The surface we're looking at today belongs to the ribonuclease VapC from Cyanophyceae. It is a mostly helical patch, where leucine, isoleucine and phenylalanine side chains lie among polar neighbours, including arginines. A minibinder of 65 residues covered it mainly with its second helix, with some help from its first.

Here is the target: MTYLLDSNVCIRLINNSSRAVTTRLAAQQPEDIYVSTITQLELYYGAYRSAQHSRNLEILQRFFSQFTIISLEPETARVAGRIRAELAAIGKPIGPNDLQIAAIAVANNLILVTHNVREFNRVNGLLLEDWDQEEA

And here is the starting binder: QEEEEEEREEDFEFLREIFLELLEKALENNDEESWSRFRFFFFLLEILGFGEEFEEVFEEVLKER

Folding the sequences together gives this model.
Amino acid sequence: MTYLLDSNVCIRLINNSSRAVTTRLAAQQPEDIYVSTITQLELYYGAYRSAQHSRNLEILQRFFSQFTIISLEPETARVAGRIRAELAAIGKPIGPNDLQIAAIAVANNLILVTHNVREFNRVNGLLLEDWDQEEA
Amino acid sequence: QEEEEEEREEDFEFLREIFLELLEKALENNDEESWSRFRFFFFLLEILGFGEEFEEVFEEVLKER
């Protein structure tokens, strides 16, 4: 099983703020875990806003080195455009960063790991898991 | 203050259980998959600020074998 972690899941791992997420991650092979450049953008933004820029940047660099980094490629952009149009047509748009993360997951057949299931459930073809929650 | 220290100690015990399970599996199976999973978790522990404690645990386990 190959997974894409959303930004909040990465934060929970770095801060050790969810035992369930940590336990599920411990069961995985590192090469099966992807992190997008969109998540990198969001976490670097947070680091540069913090009082401890250098420390937080070092933590992020070390954290990201353990995962496969994936970006929005030209074909993924086409998938993102389709998803945006579909959600706009039903009047339920998604945030631009979440859109790109969802498109990366869909285009690459990755399971998106997120606690924000309500937002992402609107995306057709997106497989989701919530690691903070036992299987329903 | 004291609640935060108790939470850190409870977190250490929780993480130690996982650490020992992964280490035992890696030592028993001695294959790339098991060692890769163990090293991945060990690196996460360093990020979480438990690096020194778990280096000691690791060394103790190896001495007994």

Every structure you'll hear about was computed, and every binding outcome was inferred from those predictions, never measured. A script chose the edits, and each variant was compared with the best design up to that point, which I'll call the parent sequence.

## Variant 1: p.Leu48Gln

We begin on the binder's second helix, where Leu48 rested against target Asn16. The edit p.Leu48Gln greatly improved predicted binding and was carried forward.

Glutamine stayed against Asn16 and added a hydrogen bond to the backbone of target Leu13. Elsewhere, binder Leu15, Phe41 and Leu44 picked up target Asn16, Thr22 and Leu13, respectively, while binder Asp11 lost its hydrogen bond to Asn16. Leucine may have fitted this partly polar spot awkwardly, so that replacing it let the surrounding interface settle.

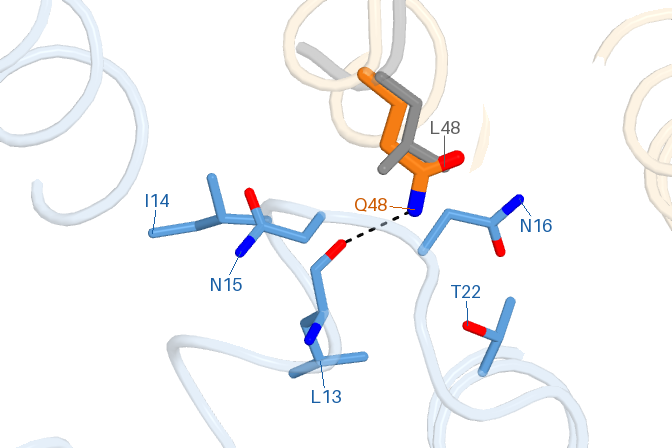
Here is p.Leu48Gln, with the old side chain in gray, the new one in orange, and target residues including Leu13, Asn16 and Thr22 in blue. In every panel, a dashed line is a polar contact in that particular model; only those that persist from model to model count as bonds in the text.

## Variant 2: p.Phe40Met

On the same helix, p.Phe40Met replaced a ring that lay against target Leu25, Pro30, Gln66 and Phe67. Predicted binding by this variant surpassed that of the parent sequence, and the edit was kept.

Methionine held on to Leu25, Pro30 and Phe67, giving up only the polar Gln66. Its flexible, unbranched chain probably followed this hydrophobic surface more easily than a rigid ring could.

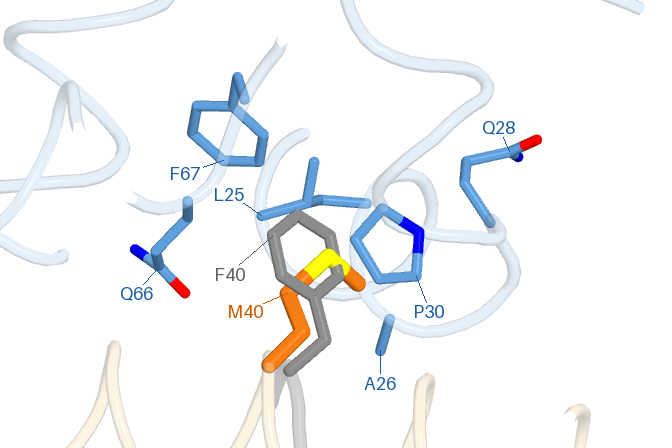
This is p.Phe40Met among target Leu25, Pro30, Gln66 and Phe67.

## Variant 3: p.Leu15Met, p.Leu22Thr, p.Phe43Met

On the binder's first helix, Leu15 touched target Asn16 and Leu22 grazed target Ala26; on the second, Phe43 met target Arg62 and Gln66. The variant combining p.Leu15Met, p.Leu22Thr and p.Phe43Met showed poorer predicted binding and was dropped.

Met15 shifted to target Thr22, while the other new residues kept their predecessors' partners. The shift may have mattered, or threonine may have suited the helix poorly, but we can't separate the edits.

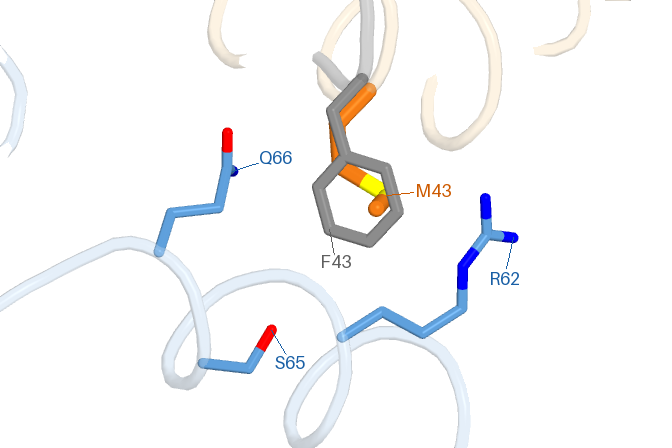
We see p.Phe43Met beside target Arg62, Ser65 and Gln66.

## Variant 4: p.Leu44Phe

Binder Leu44, on the second helix, nestled against target Leu13 and Phe63. What p.Leu44Phe produced was much weaker predicted binding, so leucine stayed.

The ring still reached Leu13 but no longer Phe63. Both side chains are hydrophobic, which suggests that size or shape was the trouble.

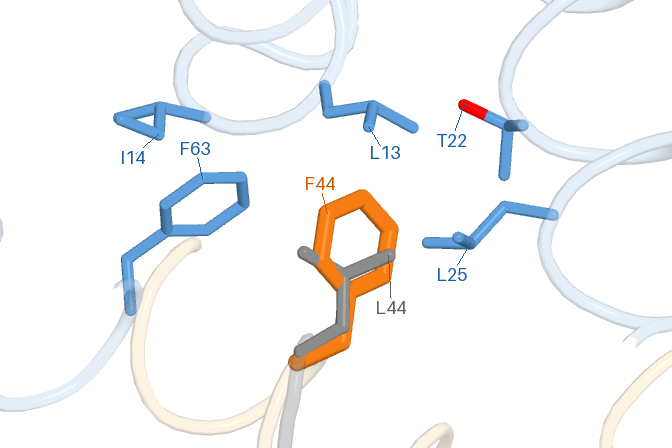
The edit p.Leu44Phe appears with target Leu13, Ile14, Leu25 and Phe63.

## Variant 5: p.Glu46Gln

Let's talk about p.Glu46Gln, which neutralised a second-helix residue that formed a salt bridge with target Arg62. It made no real difference to predicted binding and wasn't adopted.

Glutamine only brushed Arg62. The salt bridge apparently contributed little, as often happens when water competes for the charges.

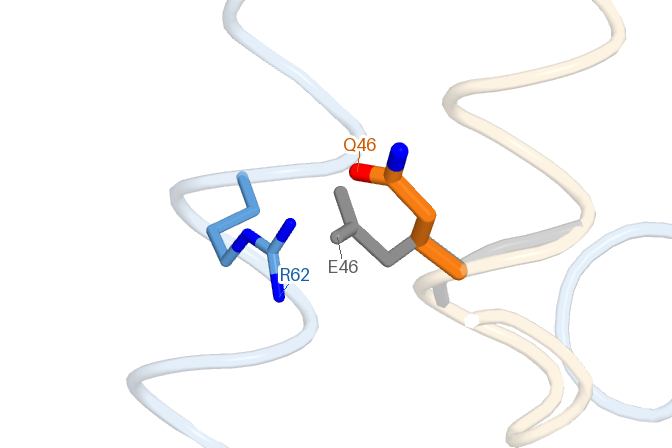
Here p.Glu46Gln is drawn with target Arg62.

## Variant 6: p.Gln48Val

With p.Gln48Val we return to the binder glutamine that touched target Asn16 and hydrogen-bonded to the target backbone at Leu13. When binding was computed, the result was rough parity with the parent sequence, which kept its glutamine.

Valine sat against target Ile14 and Asn16 without that hydrogen bond, and binder Ile47 let go of target Arg62. So the bond looked dispensable, and the earlier gain may have owed more to removing leucine's particular shape.

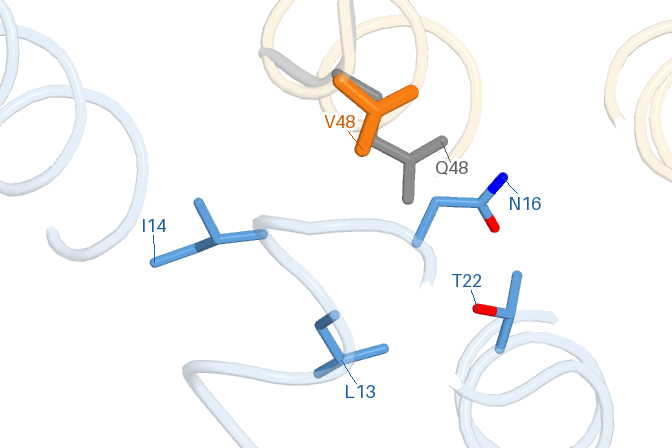
This view shows p.Gln48Val with target Leu13, Ile14 and Asn16.

## Variant 7: p.Leu15Lys

Back on the first helix, binder Leu15 leaned on target Asn16. The edit p.Leu15Lys had essentially no effect on modelled binding and was left behind.

Both the lysine and binder Asp11 now hydrogen-bonded to Asn16, but binder Phe14 lost target Thr22, and binder Ile47 lost target Arg62. The polar gains and packing losses may have cancelled.

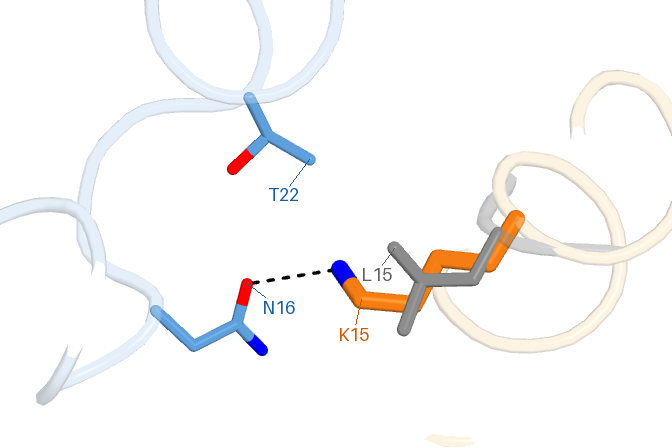
Target Asn16 and Thr22 are shown with p.Leu15Lys.

## Variant 8: p.Ile18Arg, p.Glu33Ile, p.Gln48Glu

The binder's first-helix Ile18 skimmed target Thr22, Thr23 and Ala26. On its second helix, Glu33 met target Gln29 through packing and a backbone hydrogen bond, and Gln48 engaged target Leu13 and Asn16. With p.Ile18Arg, p.Glu33Ile and p.Gln48Glu together, predicted binding trailed far behind that of the parent sequence, and none was kept.

The binder couldn't be placed reliably, so there were no new contacts to interpret. Partly burying new charges is one possible cause.

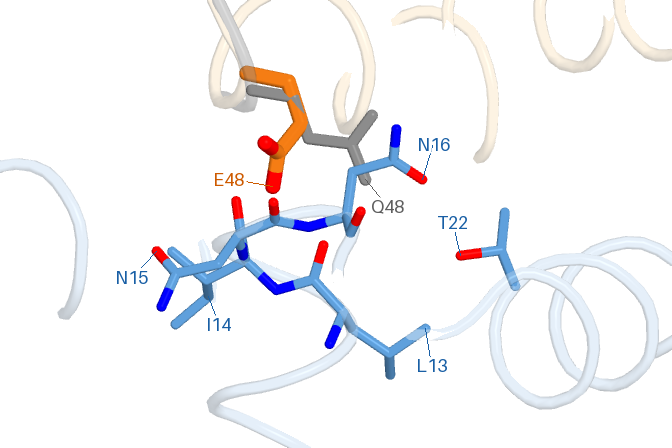
With the variant laid onto the earlier design's pose, p.Gln48Glu appears near target Leu13, Asn16 and Thr22.

## Variant 9: p.Phe43Tyr

Next, p.Phe43Tyr added a hydroxyl to the second-helix ring lying against target Arg62 and Gln66. The variant showed practically unchanged predicted binding, and the parent sequence stood.

Tyrosine kept only Gln66, hinting that packing against Arg62 from here wasn't essential.

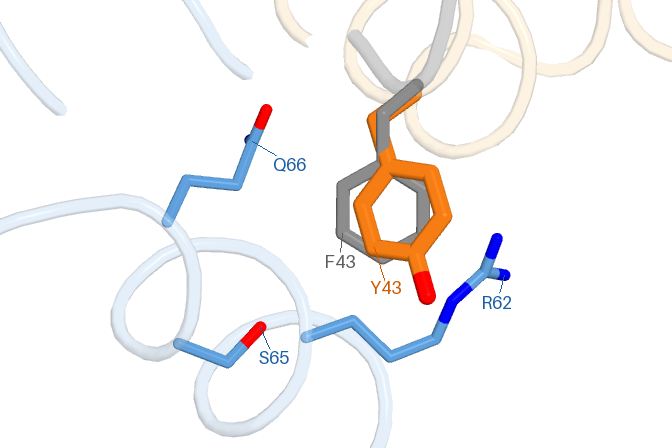
Here is p.Phe43Tyr alongside target Arg62, Ser65 and Gln66.

## Variant 10: p.Glu10Arg

Binder Glu10, on the first helix, made a backbone hydrogen bond with target Arg19. What p.Glu10Arg produced in the prediction was virtually unaltered binding, and it wasn't retained.

The new arginine brought a positive charge close to Arg19. You might expect repulsion, but these long side chains could perhaps turn towards water and soften it.

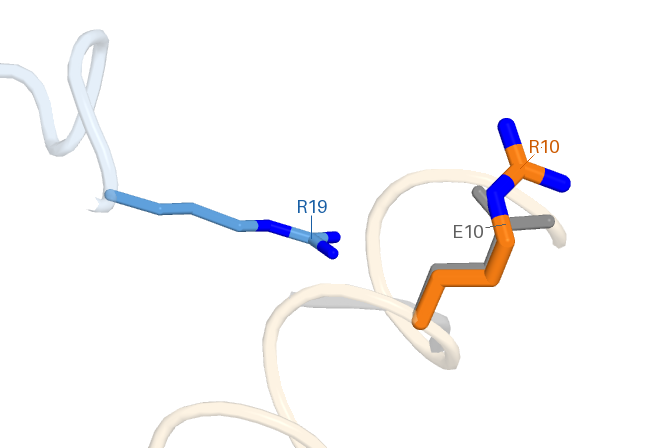
We're looking at p.Glu10Arg and target Arg19.

## Variant 11: p.Leu22Phe

Now consider p.Leu22Phe, at a first-helix leucine that made only glancing contact with target Ala26. It hurt predicted binding badly and was discarded.

No dependable arrangement of the complex emerged, and that faint original contact doesn't explain why. Possibly the larger ring disturbed packing between the binder's own helices.

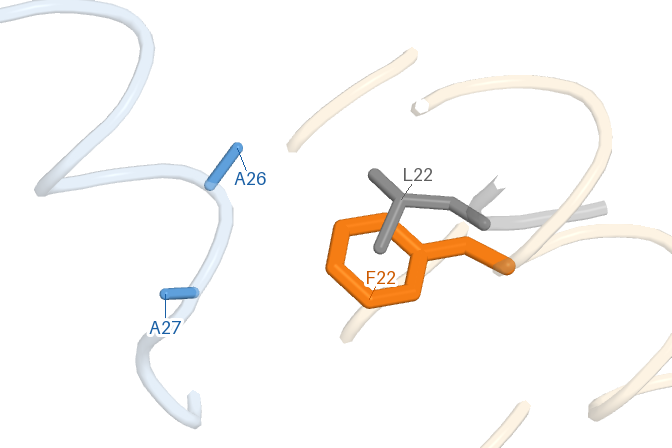
This is p.Leu22Phe with target Ala26 and Ala27.

## Variant 12: p.Met40Ile

The edit p.Met40Ile replaced the second-helix methionine tucked against target Leu25, Pro30 and Phe67. We look again at computed binding, and the result was a large loss relative to the parent sequence, so methionine remained.

Isoleucine touched target Pro30, Gln66 and Phe67 but missed Leu25, and binder Leu15 came away from target Asn16. A shorter, branched chain probably lacked the reach. Taken with the phenylalanine result, this suggests a site that rewarded both length and flexibility.

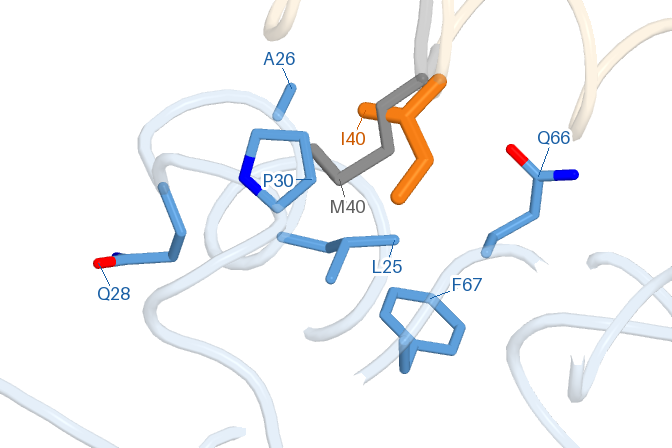
Target Leu25, Pro30, Gln66 and Phe67 are drawn around p.Met40Ile.

## Variant 13: p.Ser36Ala, p.Phe43Thr, p.Glu56Pro

On the binder's second helix, Ser36 touched target Pro30 and Phe43 met target Arg62 and Gln66; Glu56, on the third, had no lasting target contact. Together, p.Ser36Ala, p.Phe43Thr and p.Glu56Pro had no appreciable effect on predicted binding, and the parent sequence was unchanged.

Alanine and threonine kept the same partners, proline stayed off the interface, and binder Phe41 lost target Thr22. An aromatic ring at binder position 43 seemed unnecessary, though opposing effects could have been hidden.

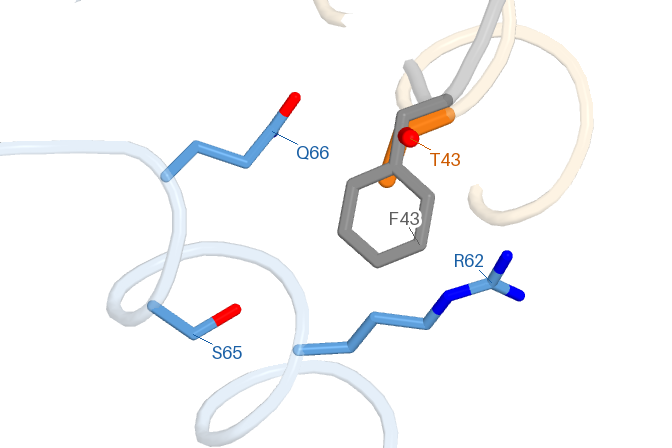
The edit p.Phe43Thr is shown beside target Arg62, Ser65 and Gln66.

## Variant 14: p.Arg37Leu

Binder Arg37, on the second helix, lay across target Ala26 and Ala27 and hydrogen-bonded to the latter's backbone. Predicted binding by the p.Arg37Leu variant fell far short of the parent sequence's, and the edit was rejected.

Leucine touched only Ala26, while binder Leu15 and Ser36 lost target Asn16 and Pro30, respectively. The target backbone here probably needed a hydrogen-bond donor, which leucine's side chain cannot supply.

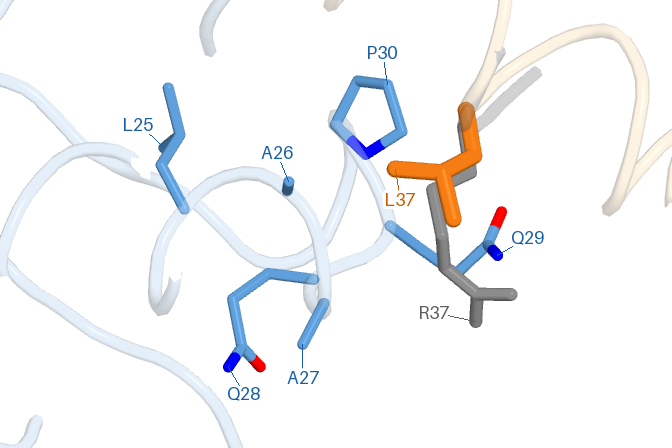
Here p.Arg37Leu appears with target Ala26, Ala27, Gln29 and Pro30.

## Variant 15: p.Leu15Tyr, p.Arg37Gln, p.Phe43Thr

You'll recognise these binder sites: Leu15 against target Asn16, Arg37 against target Ala26 and Ala27, and Phe43 against target Arg62 and Gln66. The variant with p.Leu15Tyr, p.Arg37Gln and p.Phe43Thr showed better predicted binding and became the parent sequence.

Tyr15 hydrogen-bonded to target Asn16 and spread across it and target Arg19 and Thr22. Gln37 hydrogen-bonded to target Gln29 and the target backbone at Ala26, while Thr43 kept Gln66. Binder Asp11 and Gln48 gained hydrogen bonds to target Asn16 and Thr22, respectively, and binder Ile18 settled onto target Thr23. In exchange, binder Phe14 and Phe41 left Thr22, and binder Glu33 lost its backbone bond to Gln29.

The richer polar network plausibly helped, but no single edit can take the credit.

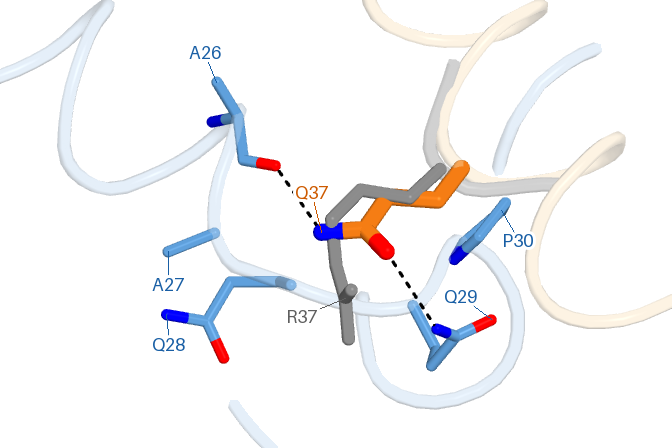
This view shows p.Arg37Gln with target Ala26, Ala27 and Gln29.

## Variant 16: p.Arg16Lys, p.Glu33Lys, p.Ser36Ala

The binder's first-helix Arg16 had no consistent target partner, while its second-helix Glu33 and Ser36 touched target Gln29 and Pro30, respectively. What p.Arg16Lys, p.Glu33Lys and p.Ser36Ala produced was much the same predicted binding, so they weren't carried forward.

Lys16 stayed clear of the target, Ala36 kept Pro30, and Lys33 kept Gln29 while adding a salt bridge to target Glu31. Binder Gln37 also reached target Gln28. Perhaps these additions were too exposed to count for much.

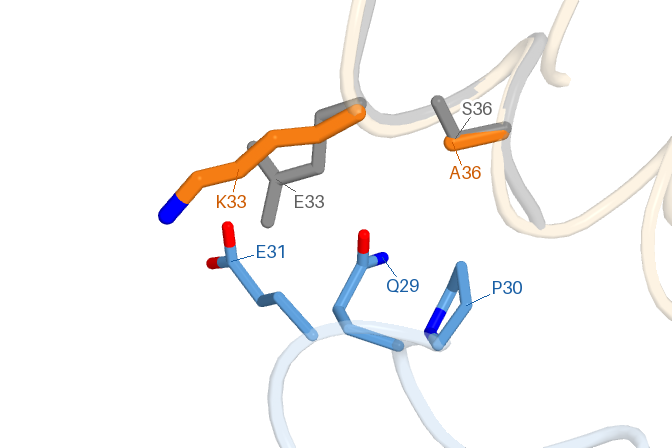
We see p.Glu33Lys and p.Ser36Ala with target Gln29, Pro30 and Glu31.

## What the predictions favored

The best design overall was variant 15, carrying p.Leu15Tyr, p.Arg37Gln, p.Phe40Met, p.Phe43Thr and p.Leu48Gln. Its interface was modelled with confidence, and its predicted binding was far better than at the start.

Here is its sequence: QEEEEEEREEDFEFYREIFLELLEKALENNDEESWSQFRMFFTLLEIQGFGEEFEEVFEEVLKER

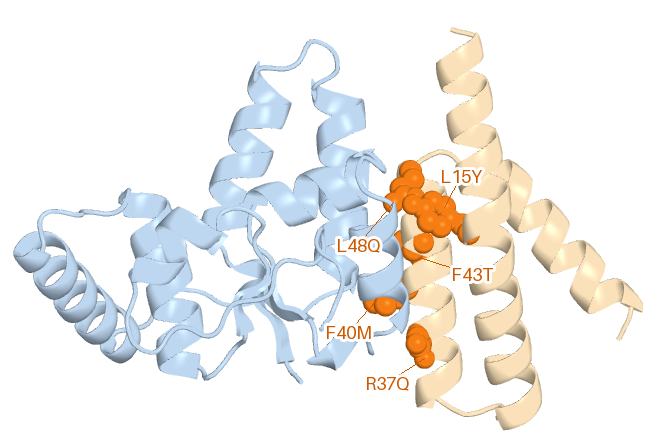
The whole final complex shows the target in pale blue, the binder in pale orange, and side chains that differ from the start as orange spheres.

So what did this target want? The predictions favored a hydrophobic stripe along the binder's second helix: flexible Met40 against target Leu25, Pro30 and Phe67, and Leu44 against target Leu13, accompanied by the binder's untested Phe41 and Ile47. Around that stripe, they favored a hydrogen-bond donor at binder position 37, and glutamine or valine over leucine at 48. Tyrosine at 15, facing target Asn16, belonged to the best combination, while binder position 43 was tolerant, and adding or removing a salt bridge made little apparent difference.

What they argued against was phenylalanine at binder positions 22 and 44, isoleucine at 40, and leucine at 37. On this surface, the models favored hydrophobic side chains of a fitting shape, with a polar partner for the target's backbone beside them.